# Tuning a minibinder against a Thalassospira ASCH domain-containing protein

Target, the ASCH domain-containing protein: MTFPTKAISIRQPWCHHILFDGKDIENRDWQTTYRGPVLIHASASFDGYAADRRAFVAKHPESHLGGIVGMVEITDCVSSSTSEWFYGRFGFVLRNPIPLDFIPCKGALGFFTPVFNRSLLQVRSEAA

Starting minibinder: MKTLSIALTKNSAILHYDDGTSVELIFDGKNPNAQPFTRFEIRRQLREGRPAAEVAAELIAKVEEERRAR

All structures and binding effects here were predicted rather than measured, and may be mistaken.

## The binder's loop and first helix

The first mutant, G29L/P36H, had higher predicted affinity than the start and became the baseline. Glycine 29 had made no lasting contact, whereas leucine lay against target G48 and Y49. Histidine kept proline's contact with target Y87 and added packing and a backbone hydrogen bond at E84. The binder also shifted, its F27 now hydrogen-bonding through the backbone to target Y49 and its N31 to target D47, so the gain had several possible sources.

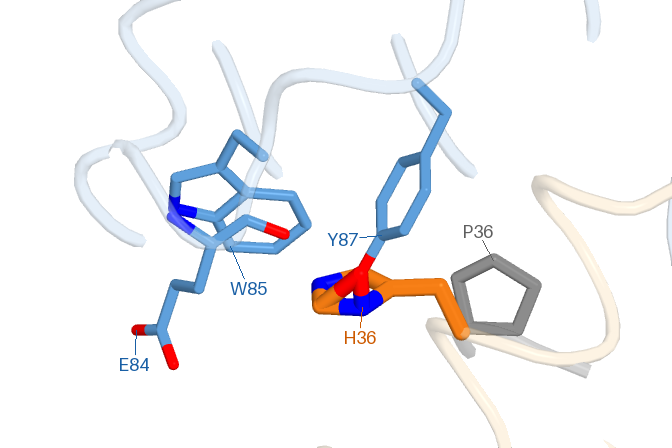
P36H near target E84, W85 and Y87, with the old binder laid onto the new pose (old side chain gray, new orange, target residues blue). In every panel, a dashed line is a polar contact in that particular model; only those that persist from model to model count as bonds in the text.

F27Y/F37Q/V63Y was far less likely to bind, by the model, and had no reliable placement. Binder F37 had rested on target P13, W14 and H17, while F27 and V63 met target Y49. Polar glutamine may have suited that ring-lined patch poorly, though either new tyrosine could also have interfered.

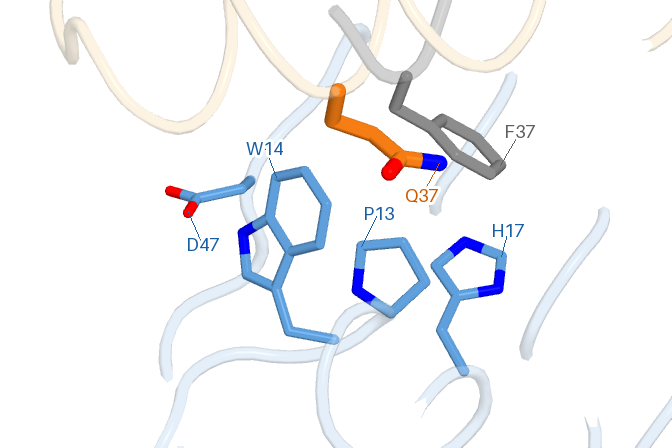
F37Q beside target P13, W14, H17 and D47.

With F37Y/K62A, predicted affinity fell sharply, and the binder's position became uncertain. Tyrosine added only a hydroxyl at 37, but alanine removed both the charge that paired with target D52 and the long chain that lay on target Y49. This mutant alone could not separate the two changes.

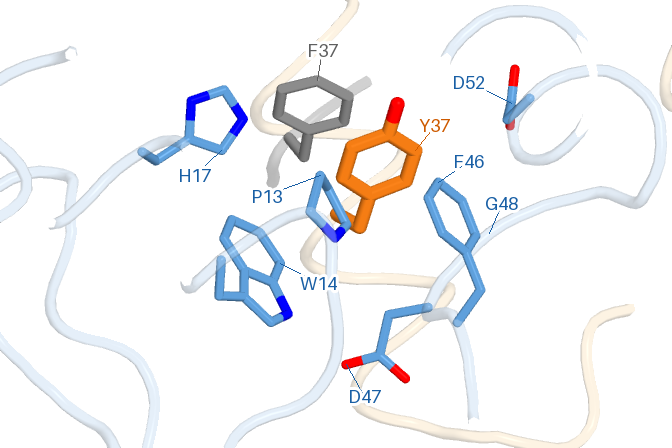
F37Y among target P13, W14, H17, D47 and D52.

F27M/F37R/K62R was far inferior by the score and gave no dependable complex. Arginine at 37 would have brought a charge against nonpolar target P13 and W14. At 62 it kept the charge, but its broader tip may have fitted poorly between target Y49 and D52.

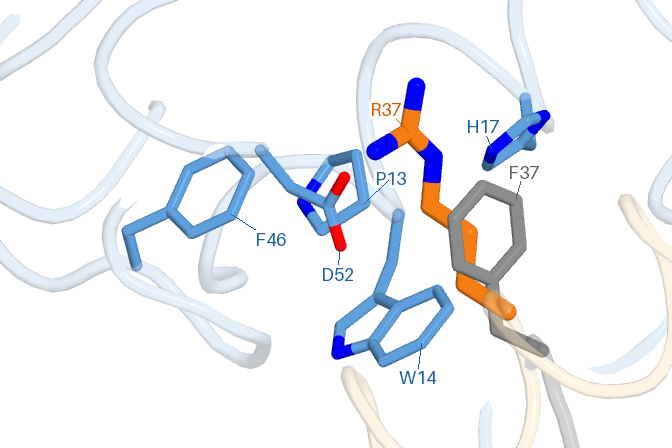
F37R laid onto the earlier pose, near target P13, W14, H17 and D52.

Predicted affinity rose with P32K/N33S/T38V, and all three changes were carried forward. Lysine formed a salt bridge with target D29, where proline had had no stable partner. Serine traded asparagine's packing on target W14 for a hydrogen bond to D47, which binder N31 released. Valine settled against target Y49, which threonine had only grazed, plausibly because a methyl suited the ring better than a hydroxyl.

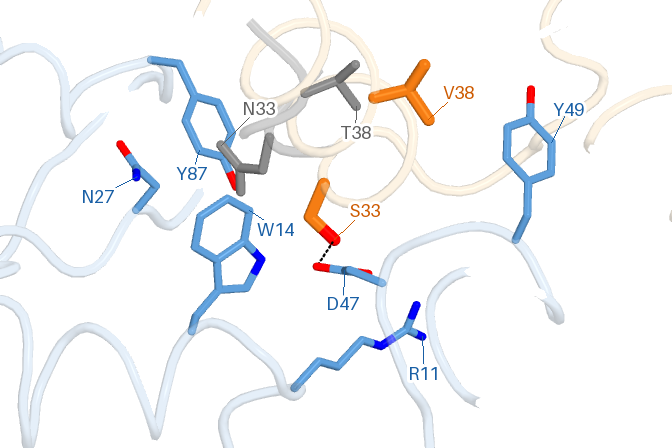
N33S and T38V with target W14, D47, Y49 and Y87.

## Around target D47, Y49 and Y87

F27W/K32M/A34R was predicted to be harmful. Arginine gained a hydrogen bond to the backbone of target G48, but methionine exchanged the salt bridge to target D29 for packing on Y87. Tryptophan only brushed target Y49, without the earlier backbone bond. Binder L29 also left that tyrosine, and E66 lost its bond to target A50, so the losses apparently outweighed the gains.

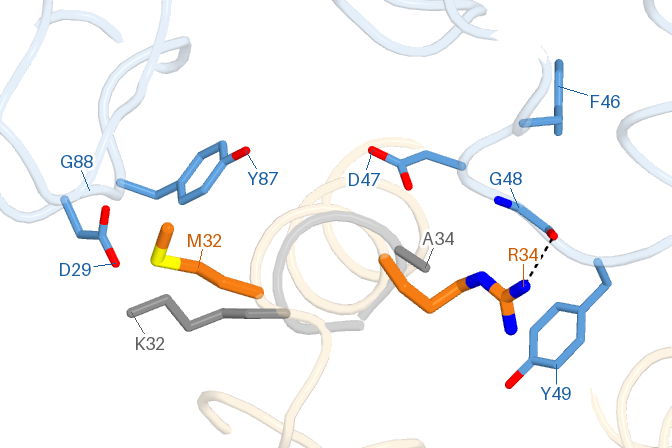
A34R and K32M near target D29, D47, G48 and Y87.

A34H/F40V/E66R had much lower predicted affinity and could not be placed with confidence. Histidine may have been too bulky where alanine sat against target D47, and valine too short to reach target W85. Arginine reversed the charge of a residue that had engaged target Y49 and the A50 backbone.

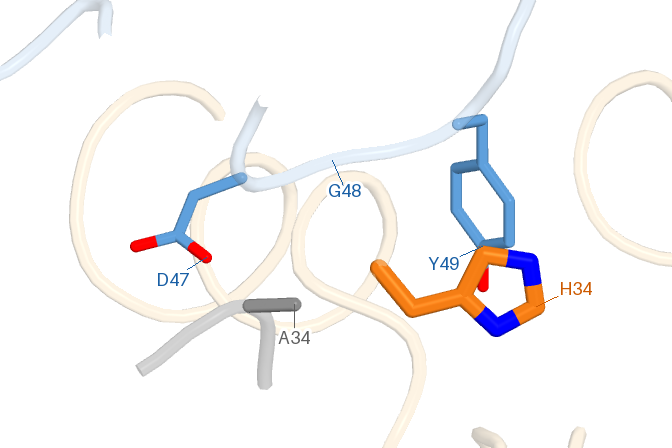
A34H laid onto the earlier pose, beside target D47, G48 and Y49.

By the model, N31E/F37K/E65H was much less likely to bind. No trustworthy pose emerged, but each change had a plausible cost. Glutamate put an acid near target D47, lysine put a charge against target P13 and W14, and histidine removed the acid that had paired with target R54.

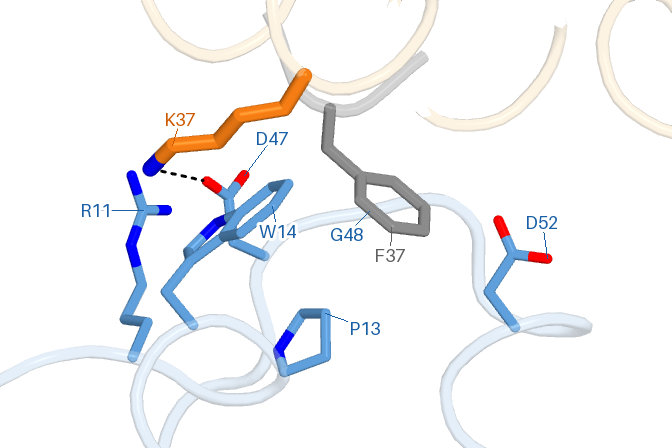
F37K among target P13, W14, D47, G48 and D52.

The double reversion S33N/H36P was inferior by the score. Asparagine merely skimmed target D47, where serine had made a hydrogen bond, and proline touched only target Y87, where histidine had by then reached W14 too. Binder N31 recovered its bond to target D47, evidently without compensating. At least one of S33 and H36 therefore seemed useful.

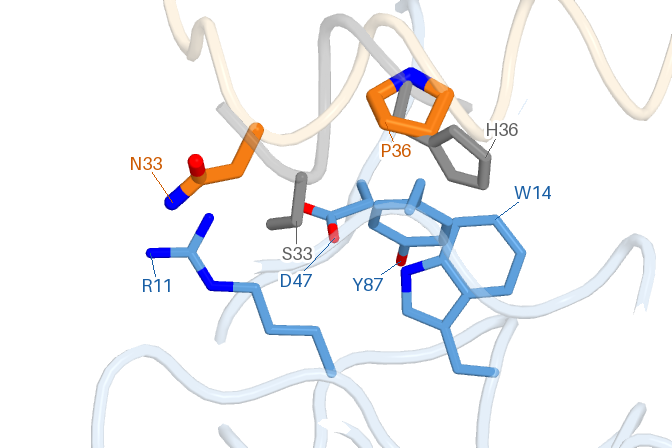
H36P and S33N with target R11, W14, D47 and Y87.

Predicted affinity fell steeply for F27Y/H36V/R47N, leaving no credible pose to inspect. Valine lacked the ring that had lain against target W14 and Y87, and asparagine could not sustain the salt bridge to target E84. Either loss could have mattered, as could the new hydroxyl at binder position 27.

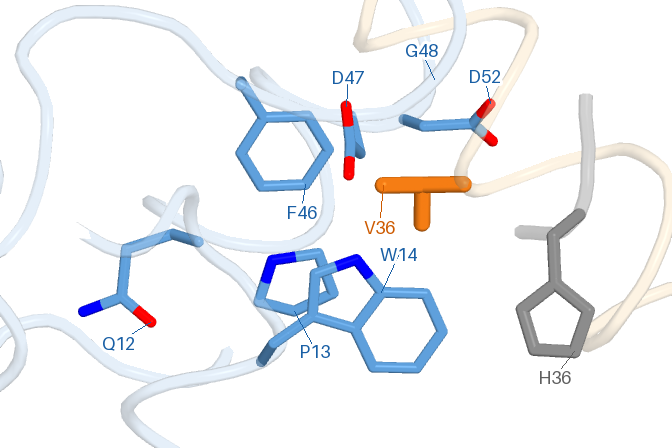
H36V laid onto the earlier pose, with target P13, W14, F46 and D47.

N31T/H36R/K62D was predicted to be very harmful, and its binding mode was unresolved. Aspartate at 62 would have faced target D52 with a like charge, probably turning attraction into repulsion. Binder N31 had contributed little contact, but replacing the H36 ring may have added to the damage.

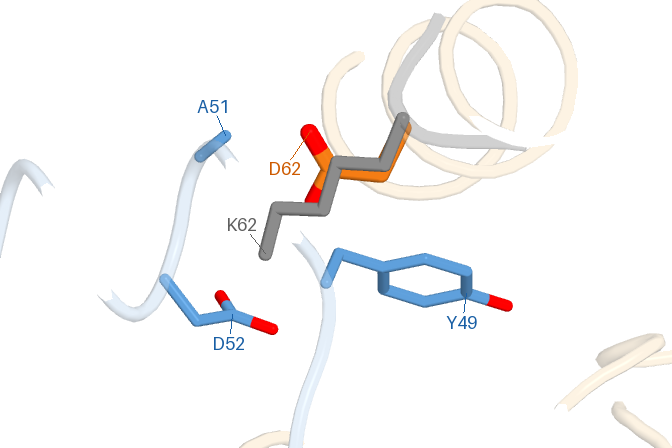
K62D beside target Y49, A51 and D52.

## The patch at target P13 and W14

L29F/F37W/F40V was far inferior by the score, with no convincing docked position. All three residues stayed hydrophobic, which suggested a problem of shape. The larger rings may have crowded target Y49 and the P13/W14 patch, while valine offered target W85 less surface.

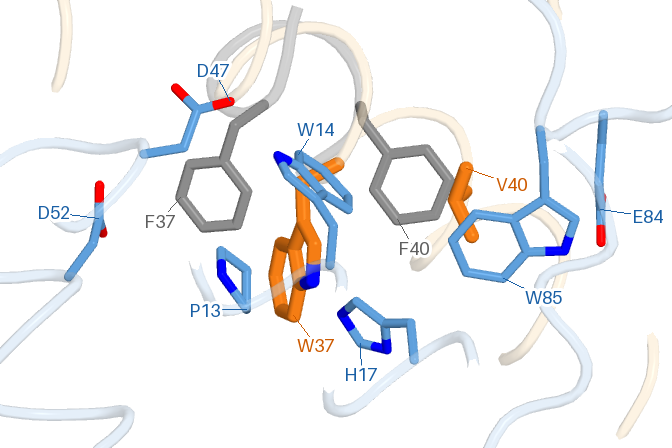
F37W and F40V near target P13, W14, H17, E84 and W85.

L25V/F37Y/R39M was more likely to bind, by the model, and became the baseline. The contacts did not explain why: tyrosine touched the same target residues as phenylalanine (P13, W14, D47, G48 and D52), and binder positions 25 and 39 made no persistent contact before or after. Still, tyrosine's acceptance here pointed toward K62A as the trouble in F37Y/K62A, although the backgrounds differed.

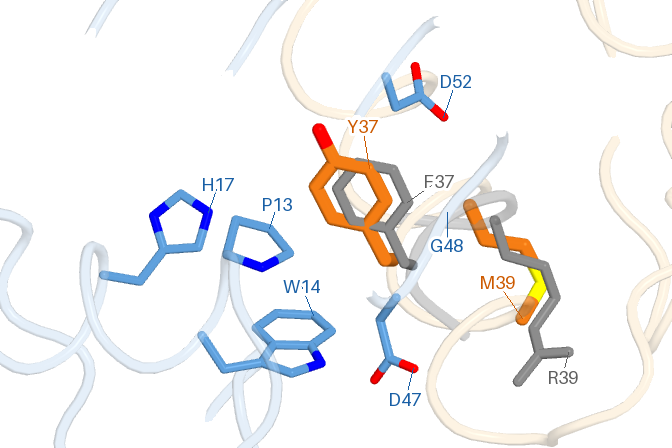
F37Y and R39M with target P13, W14, D47, G48 and D52.

## The second helix and the loop across target Y49

Predicted affinity was far lower for R47L/K62R/E66I, and no pose was secure. Leucine could not pair with target E84, and isoleucine had no polar group for the target A50 backbone. K62R again accompanied a large drop, but its own share remained unknown.

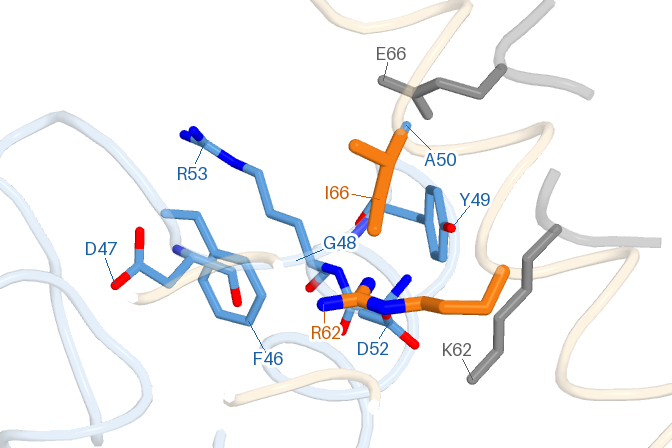
K62R and E66I laid onto the earlier pose, near target Y49, A50 and D52.

N31R/E66D was predicted to be helpful and was kept. Asparagine had scarcely reached the target, whereas arginine formed a salt bridge with its D47, hydrogen-bonded to its F46 backbone and lay against its R11 despite the like charge. The shorter aspartate stayed on target Y49 but lost the A50 bond, making arginine the likelier, though unproven, source of the gain.

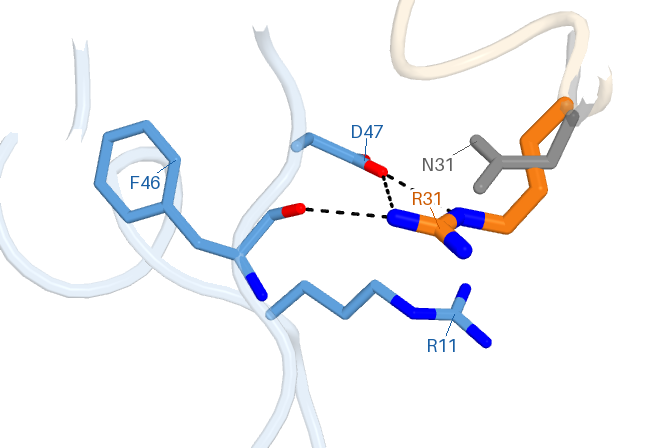
N31R beside target R11, F46 and D47.

## The first helix's contact face and its neighbors

F27I/Y37M was superior by the score and became the baseline. Isoleucine packed against target Y49 in place of the backbone hydrogen bond. Methionine kept target P13, W14 and D52 and exchanged G48 for D47, suggesting that a flexible nonpolar chain could stand in for a ring. Binder L29 and K62 also picked up target G48 and A51, respectively.

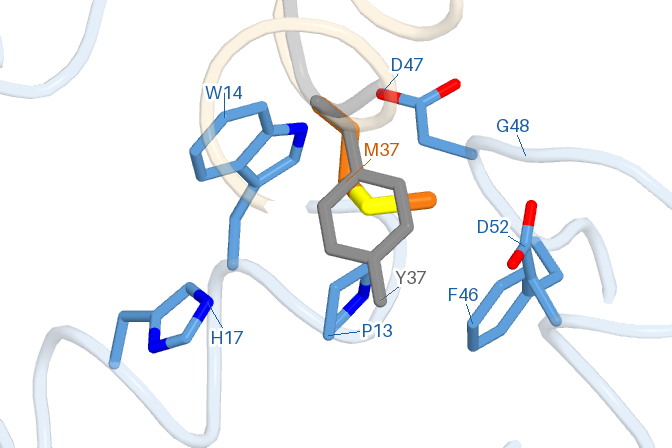
Y37M among target P13, W14, D47, G48 and D52.

With S33T/K62R, predicted affinity fell a long way, and the binder had no well-defined position. Both changes were conservative, so at least one site appeared sensitive to shape. Threonine's extra methyl may have disturbed the hydrogen bond to target D47, or arginine may have missed lysine's fit against target Y49, A51 and D52.

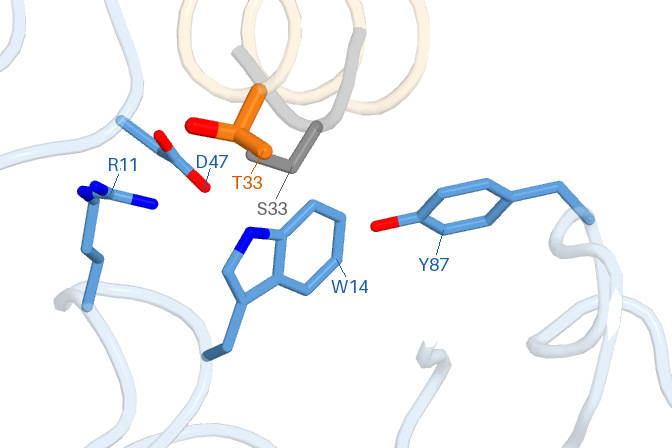
S33T laid onto the earlier pose, near target R11, W14, D47 and Y87.

V38L/F40W was predicted to be strongly harmful. Leucine still met target Y49, and tryptophan kept target W85 while exchanging E84 for H17. However, binder I27 lost target Y49, R31 lost its bond to target F46, and M37 lost target D47. The added bulk may have pried these neighbors away.

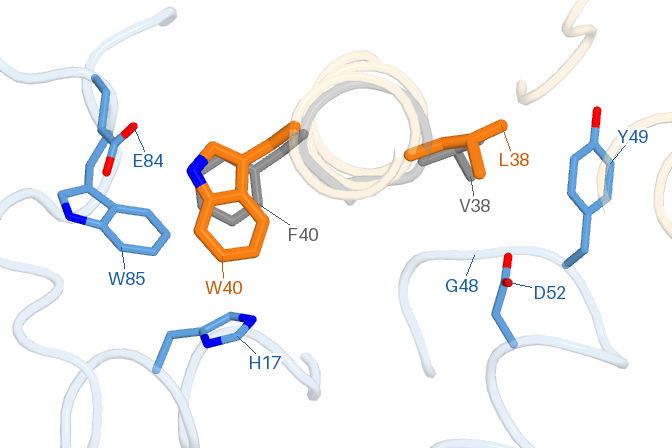
F40W and V38L with target H17, Y49, E84 and W85.

## The whole interface

The best design was the baseline reached with F27I/Y37M. It was far superior to the start by the score, had a confidently predicted interface, and carried L25V/F27I/G29L/N31R/P32K/N33S/P36H/F37M/T38V/R39M/E66D.

Its sequence: MKTLSIALTKNSAILHYDDGTSVEVIIDLKRKSAQHMVMFEIRRQLREGRPAAEVAAELIAKVEEDRRAR

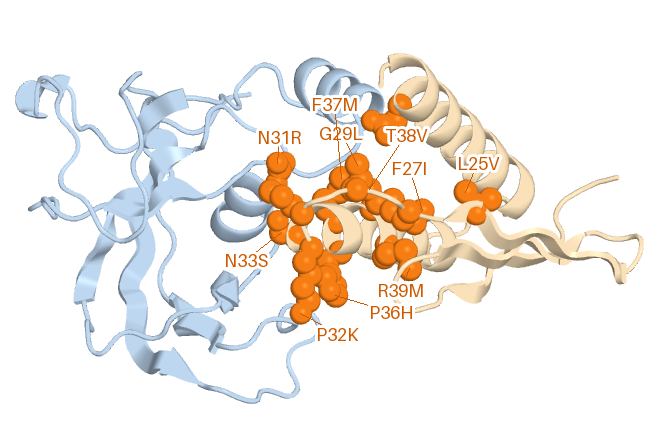
The final complex, with the target pale blue, the binder pale orange and side chains that differ from the start as orange spheres.

The predictions favored surrounding target Y49 with aliphatic side chains at binder positions 27, 29, 38 and 63, joined by K62 and D66. Against target P13 and W14, they favored a largely nonpolar residue at 37: methionine, phenylalanine or tyrosine. Target D47 was best served by arginine at 31 and serine at 33, with a small alanine at 34, and target Y87 and W85 by histidine at 36 and phenylalanine at 40. Binder R47, K62 and E65 supplied salt bridges to target E84, D52 and R54, respectively.

The predictions disfavored charge, glutamine or tryptophan at binder position 37, extra bulk at 38 and 40 together, and every mutant that replaced F40, R47 or K62, even when arginine preserved the lysine's charge. Because every mutant combined changes, these preferences for single positions remained inferences.